Nanobody mutations against a Cyperoideae dirigent protein

The site on this dirigent protein from Cyperoideae posed a problem of mixed chemistry. Its strands offered valine, leucine and tyrosine side chains, while the surrounding loops were rich in serine, threonine and other polar groups. A binder had to cover the nonpolar surface without stranding those groups from hydrogen-bond partners.

Target sequence: MAMSNSLYLLCLLHLLPLTSVSGSFGTLEEKQTHIKLYFHEIISGPNETSFIVAGPNLTSHVFGDIVIFDNALREGPDPSSKLIGRAQGTSILASQTDQSVLTAINFVFTQGRINGSTIALFGRVSASDTTAERTVIGGNGLFRMARGYAISSVVNASTESYIIEFNFHLIHY

Starting nanobody sequence: QVQLVESGGGLVQPGRSLRLSCAASGYTIRNAFVAWYRQAPGKQRELVASIIPYAGIFYADSVKGRFTISRDNGKNTVYLQMNSLKPEDTAVYYCNVDRKDYWGQGTQVTVSS

Predicted structure:
């Protein structure tokens, strides 16, 4: 069939997706990975890692406020524990009626065999609960195409900081 | 002007319960960091329980399962329900709002036979 270059290209684009099945027979080995780590947030003092940056009230947390943070990730709850990465993200006070927040967090690893990989976490935390579950919506590096969930709880707190234990349960390839 | 007034302390026997209240005026506690601290004579002040706006509720190990922090936004009041009290819980209890900035004057809790 002889066609113009434009019509031929259009036909090729429509036909190529229908005829491309490459990789559908490849075996993707599912991996299950469990990660425990500690998220260290400094909320006052000269070394603050978490700030209200926008919203109706920049000095207290109210509906409509946006928090930005860049928090240390460590192997343990002690502030001197080995640094393994950074948790960079936002908390959005998106509830008019309860103490819940919406969070989006990129867990960026800087040490060990997972150095350079990330896990993307998205979900709601209720301030009235002692544990929270949030969704792993992706990752890169060793965690490319990751899905799963994380369970978190506050394990230490002061007027200056708090420490959150995260337990990740990942499926990736 | 911000004021925090603690109440509900007292002398009780071991195993009994108390409910502490912290009434706030001049400041809205909705979505604020709120906490209860305690200080026994000669000891450093320690965190007992807190509500952290975007991280949840924390309890010190020594009180977990016995104490419950809560708040009533309509009354602008923070509570600490203290059950199964022990002599080791004897202290002055302080309400704290918005981290380091606002503190109450404290209410004494004494647990002894």
């Amino acid at each position: 069939m002889a066609m113009s270059n434009s019509l031929y290209l259009l036909c090729l684009l429509h036909l190529l997706p229908l005829t491309s099945v490459s990789g559908s027979f490849g075996t993707l080995e599912e991996k299950q990975t469990h990660i425990k780590l500690y998220f260290h947030e400094i909320i006052s003092g000269p070394n603050e890692t978490s700030f209200i940056v926008a919203g109706p009230n920049l000095t207290s947390h109210v509906f409509g406020d946006i928090v930005i943070f860049d928090n240390a990730l460590r192997e343990g709850p002690d502030p001197s524990s080995k640094l393994i990465g950074r948790a960079q993200g936002t908390s959005i006070l998106a509830s008019q009626t309860d103490q819940s927040v919406l969070t989006a967090i990129n867990f960026v690893f800087t040490q060990g065999r997972i150095n350079g990989s990330t896990i993307a976490l998205f979900g709601r935390v209720s301030a009235s609960d002692t544990t929270a579950e949030r969704t792993v919506i992706g990752g890169n590096g060793l965690f490319r195409m990751a899905r799963g969930y994380a369970i978190s709880s506050v394990v230490n707190a002061s007027t200056e900081s708090y420490i959150i234990e995260f337990n990740f349960h990942l499926i990736h390839y | 002007q911000v004021q925090l007034v603690e109440s509900g302390g007292g002398l009780v026997q071991p195993g009994r319960s108390l409910r502490l209240s912290c009434a706030a005026s001049g400041y809205t506690i909705r979505n604020a960091f709120v906490a209860w601290y305690r200080q026994a004579p000669g000891k450093q002040r320690e965190l007992v329980a807190s509500i952290i706006p975007y991280a949840g509720i924390f309890y010190a190990d020594s009180v977990k399962g016995r104490f419950t922090i809560s708040r009533d936004n309509g009354k602008n009041t923070v509570y600490l329900q203290m059950n199964s009290l022990k002599p080791e819980d004897t202290a002055v209890y302080y309400c704290n709002v918005d981290r380091k900035d606002y503190w109450g004057q404290g209410t004494q809790v004494t647990v002894s036979s």

Residues were numbered sequentially along each chain, not by an antibody scheme, and all mutations were in the binder. Every structure and outcome was a computed prediction, untested by experiment.

1. With p.Asn31Gly and p.Tyr54Trp, the modelled complex seemed more tightly bound than the start. In CDR1, Asn31 had packed against target His61, Val62 and Leu93. Glycine gave that up but added a backbone hydrogen bond with His61 and kept the one to target Gln99. In CDR2, Trp54 traded target Ser91 for Ile43 and hydrogen-bonded to target Tyr162. Binder Arg71 lost its hydrogen bond to Gln99. Neither mutation could be credited alone, and both were carried forward in the running best.

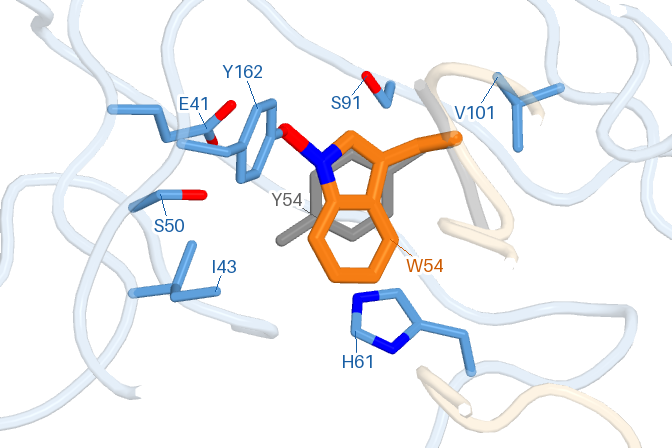
The p.Tyr54Trp mutation (old side chain gray, new orange) among target residues (blue) including Ile43, His61, Val101 and Tyr162. The close-ups each come from a single predicted structure, whose polar contacts are dashed; only those that persist from model to model count as bonds in the text.

2. The p.Phe58Met variant was predicted to bind worse than the running best. Phe58, in CDR2, had lain against Val154, Val155 and Asn156 of a target strand, whereas the methionine variant could not be placed with confidence. A flexible chain perhaps covered the strand less well than a flat ring.

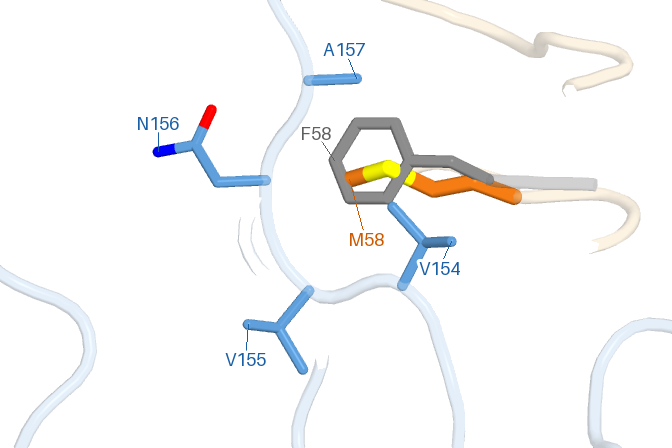
The p.Phe58Met mutation beside target Val154 through Ala157.

3. With p.Tyr27Glu and p.Ile52His installed, the design was expected to be an inferior binder. CDR1 position 27 only grazed the target either way. In CDR2, His52 hydrogen-bonded to target Glu41 and stayed against Tyr162, but lost isoleucine's packing on Val154. Binder Gly31, Ile51 and Trp54 also lost contacts. A polar ring may have suited this nonpolar patch poorly, though the mutations were not separated.

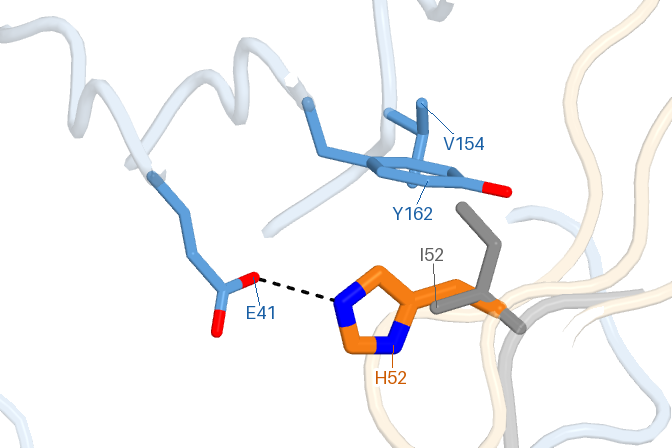
The p.Ile52His mutation with target Glu41, Val154 and Tyr162.

4. The p.Phe58Ile change hurt predicted binding badly. No reliable pose replaced the ring's packing on target Val154 through Asn156. Isoleucine is hydrophobic but branches close to the backbone, so shape seemed to matter beyond greasiness.

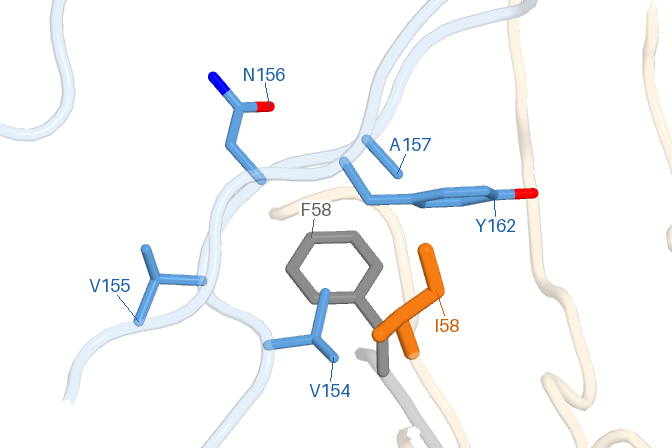
The p.Phe58Ile mutation near target Val154 through Ala157 and Tyr162.

5. With p.Tyr27Phe, the modelled complex seemed about as tightly bound, and the running best stood. Removing the hydroxyl ended a faint contact with target Thr59 and Ser60, and binder Gly31 lost its backbone bond to target His61. Neither appeared essential.

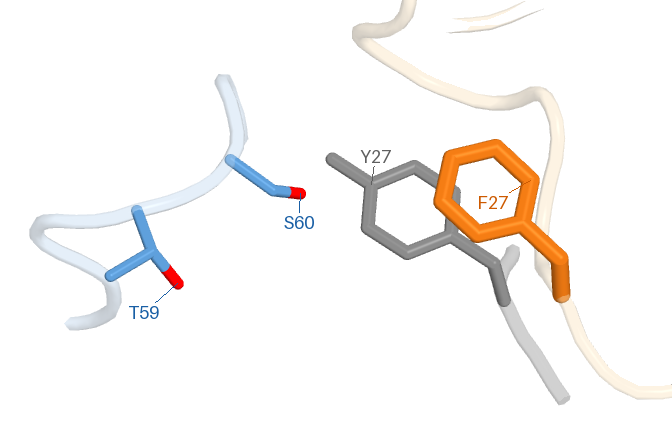
The p.Tyr27Phe mutation near target Thr59 and Ser60.

6. The p.Ile57Leu variant was predicted to bind about equally and was not kept. Both CDR2 residues packed on the target loop from Ser128 to Thr130 and shared a backbone hydrogen bond with Asp129, which plausibly explained the tolerance. Leucine also reached target Ala127, and hydrogen bonds appeared elsewhere, without a clear benefit.

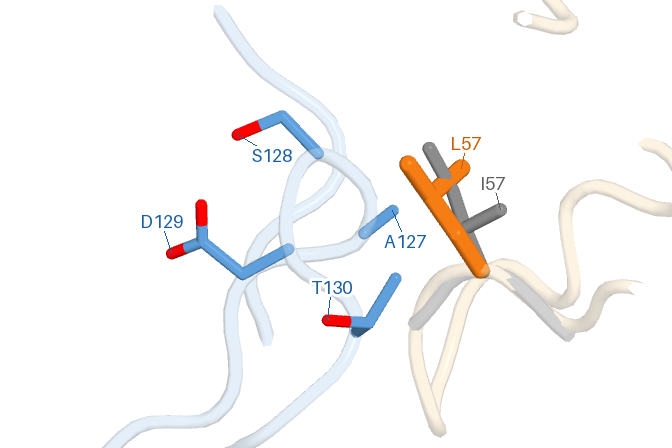
The p.Ile57Leu mutation against target Ala127 through Thr130.

7. With p.Lys100Gly installed, the design was expected to be an equivalent binder, leaving the running best unchanged. This CDR3 lysine had held no lasting contact, and glycine merely brushed target Thr159, so there was apparently little to lose.

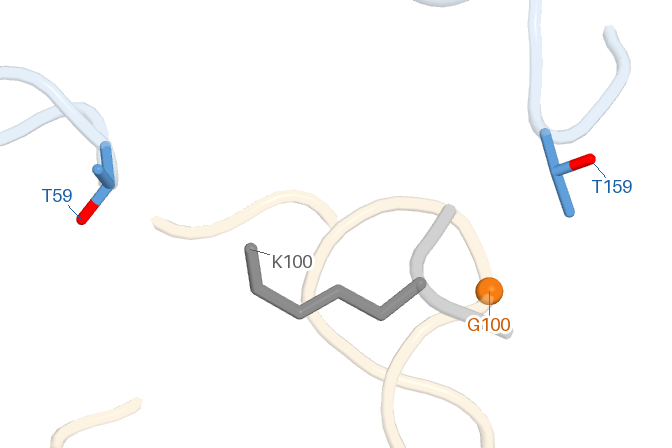
The p.Lys100Gly mutation near target Thr59 and Thr159.

8. The p.Asp98Lys change hurt predicted binding severely. Asp98, in CDR3, had only skimmed target Thr59 and Ser60, yet the lysine variant had no dependable pose. Such light contacts did not explain the loss; the reversed charge or longer chain may have disturbed the loop.

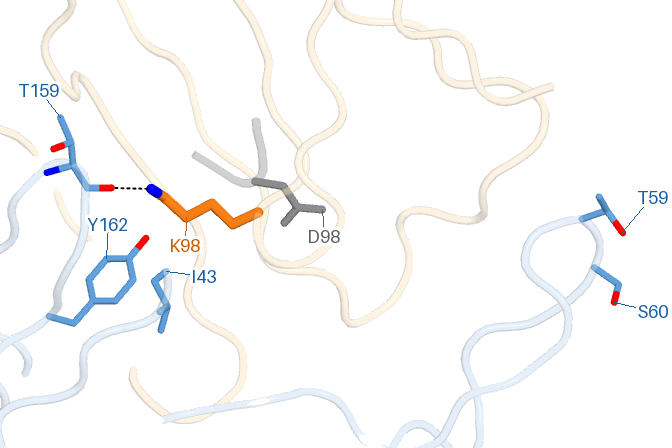
The p.Asp98Lys mutation with target Ile43, Thr59, Ser60, Thr159 and Tyr162.

9. With p.Phe58Asn, the modelled complex seemed far more loosely bound, and its arrangement was uncertain. A small polar amide was presumably a poor substitute for the ring covering target Val154 through Asn156.

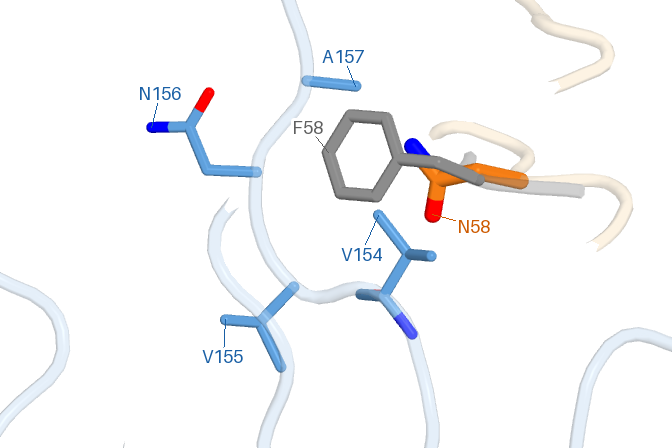
The p.Phe58Asn mutation beside target Val154 through Ala157.

10. The p.Arg99Ser variant was predicted to bind about equally and was not adopted. In CDR3, arginine had packed on target Ile43 and Thr159. Serine gave up Ile43 but stayed against Thr159 and hydrogen-bonded to its backbone, perhaps a fair exchange. The positive charge seemed dispensable.

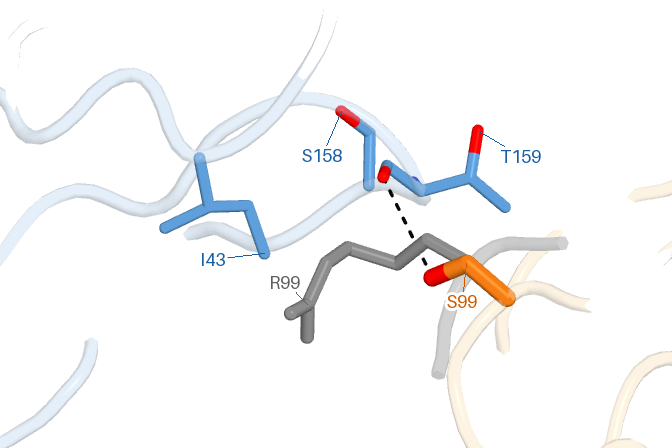
The p.Arg99Ser mutation with target Ile43, Ser158 and Thr159.

11. With p.Pro53Met installed, the design was expected to be an inferior binder. Proline had rested on target His61, while the methionine variant found no convincing placement. Proline's ring restricts the backbone and may have held CDR2 in a useful shape.

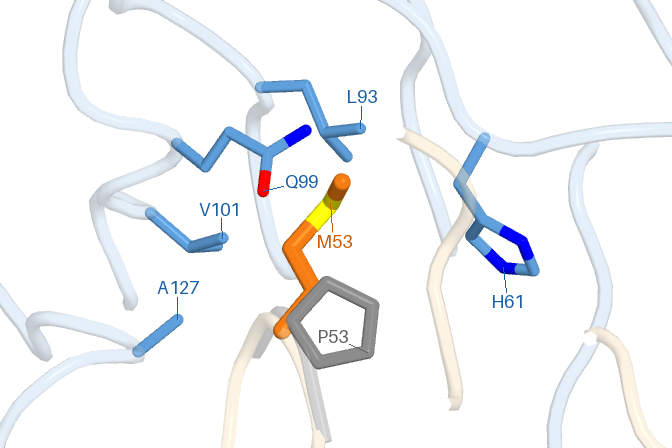
The p.Pro53Met mutation among target His61, Leu93, Gln99, Val101 and Ala127.

12. The p.Phe58Pro change greatly hurt predicted binding, leaving no trustworthy pose. Proline lacked the reach to cover target Val154 through Asn156 as phenylalanine had, and it may also have distorted the binder's backbone.

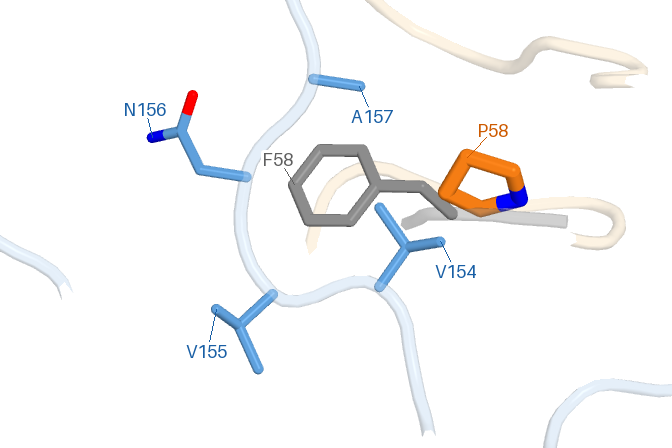
The p.Phe58Pro mutation beside target Val154 through Ala157.

13. With p.Ile51Asp, the modelled complex seemed much more loosely bound. Ile51, in CDR2, had packed on target Ala127, and the aspartate variant could not be positioned reliably. This isoleucine commonly faces a nanobody's core, so a charge could have upset the fold as well as the contact.

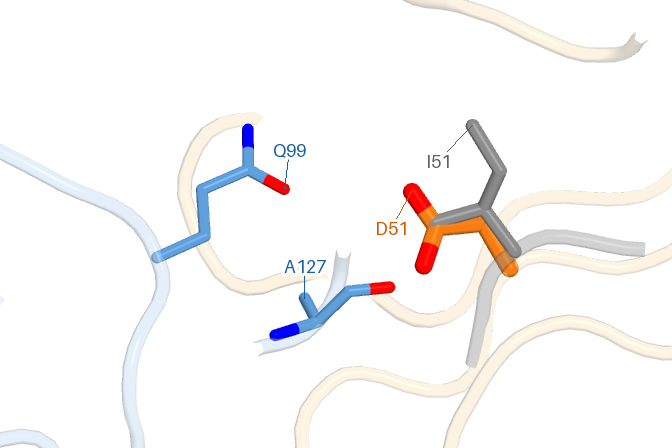
The p.Ile51Asp mutation near target Gln99 and Ala127.

14. The p.Phe58Tyr variant was predicted to bind about equally, and phenylalanine stayed. Tyrosine preserved the packing on target Val154, Val155 and Asn156, with no new bond from its hydroxyl. Set against methionine, isoleucine, asparagine and proline, this pointed to the aromatic ring as the important feature.

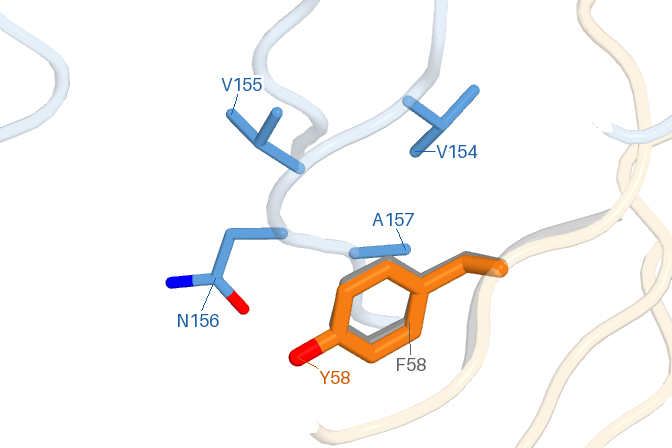
The p.Phe58Tyr mutation beside target Val154 through Ala157.

15. With p.Tyr27Phe and p.Asp98Asn installed, the design was expected to be an inferior binder. Phe27 again lacked a steady contact. Asn98 engaged more than aspartate had, bonding to the backbone of target Thr59 and packing on Ser60, although binder Trp54 lost target Val101. Since p.Tyr27Phe alone had been neutral, suspicion fell on p.Asp98Asn or the combination. Together with step 8, this suggested that the negative charge mattered.

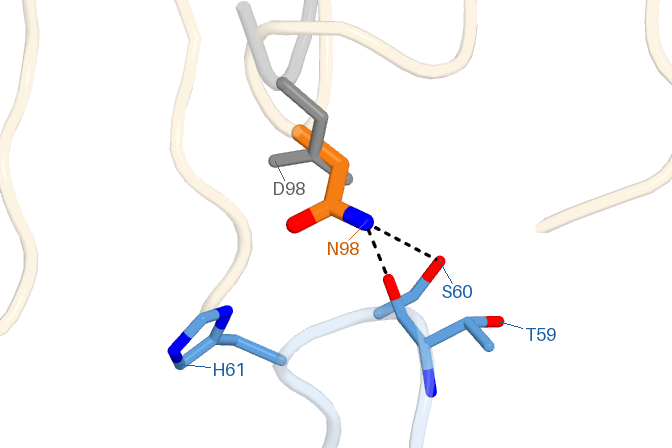
The p.Asp98Asn mutation with target Thr59, Ser60 and His61.

16. The p.Ser50Met change helped predicted binding and joined the running best. At the start of CDR2, serine had made no stable contact, and methionine only grazed target Ser158. Binder Tyr27 and Asp98, however, gained hydrogen bonds to target Ser60. The larger side chain may have acted indirectly, by settling neighbouring loops.

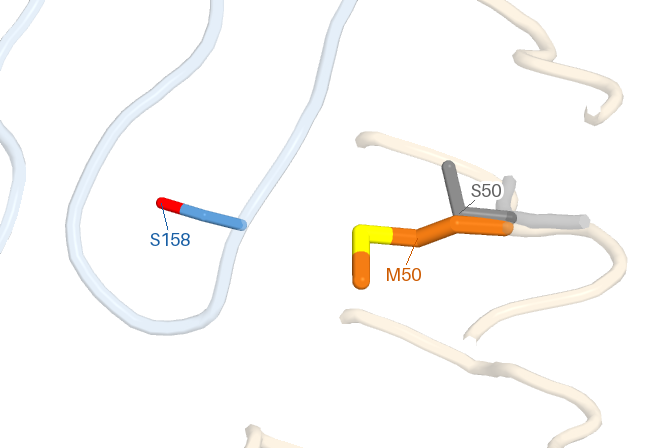
The p.Ser50Met mutation near target Ser158.

17. With p.Trp54Leu, the modelled complex seemed far more tightly bound, and the mutation was kept. In the running best, tryptophan had hydrogen-bonded to target Glu41 and Tyr162 and packed on both, along with Ile43, His61 and Val101. Leucine retained only His61 and newly reached target Val67, while binder Phe33 came to rest on Tyr162. The compact aliphatic chain probably fitted this hydrophobic surface better than either aromatic residue, perhaps making room for Phe33.

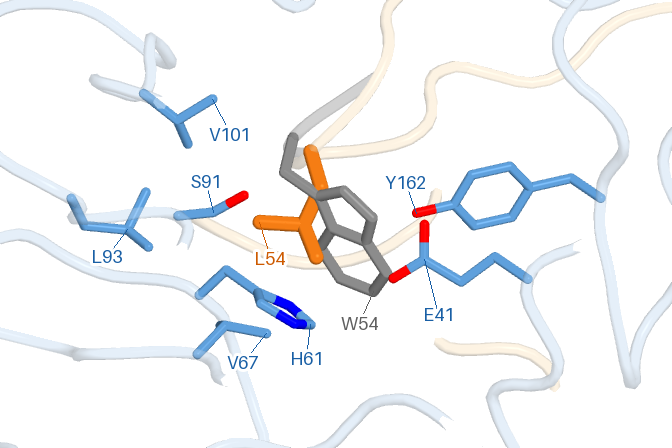
The p.Trp54Leu mutation among target residues including Glu41, His61, Val67, Val101 and Tyr162.

The best design overall carried p.Asn31Gly, p.Ser50Met and p.Tyr54Leu relative to the start. It was predicted to bind far better than the starting nanobody, with a confidently modelled interface.

Final sequence: QVQLVESGGGLVQPGRSLRLSCAASGYTIRGAFVAWYRQAPGKQRELVAMIIPLAGIFYADSVKGRFTISRDNGKNTVYLQMNSLKPEDTAVYYCNVDRKDYWGQGTQVTVSS

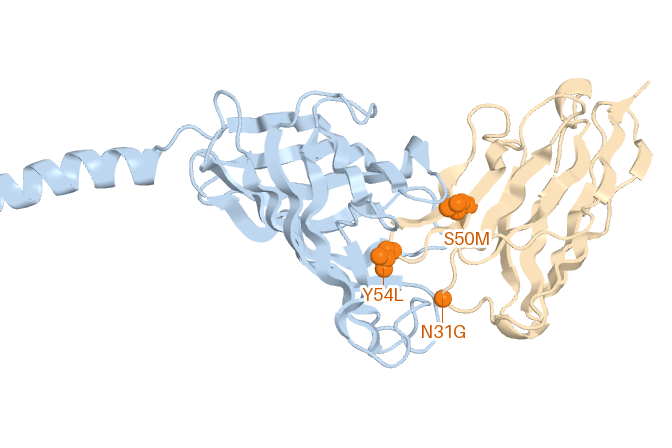
The final complex, with the target pale blue, the binder pale orange and side chains that differ from the start as orange spheres.

For this target, the predictions favored an interface carried largely by a hydrophobic CDR2. They favored leucine at binder position 54, against target His61 and Val67, and an aromatic ring at 58, along target Val154 through Ala157. Binder Ile51 on target Ala127, Pro53 on target His61, and Ile52 and Phe33 on target Tyr162 completed the core. Binder position 57 accepted isoleucine or leucine, with its backbone bonded to target Asp129.

Around that core, the predictions favored methionine at binder position 50 and aspartate at 98, near target Ser60. Binder Gly31 supplied backbone hydrogen bonds, though its benefit was never isolated. Positions 27, 99 and 100 tolerated phenylalanine, serine and glycine, respectively. The changes to avoid were nonaromatic residues at 58, aspartate at 51, methionine at 53, lysine at 98 and, less certainly, histidine at 52 or asparagine at 98. Fit appeared to count for more than added bulk or extra hydrogen bonds.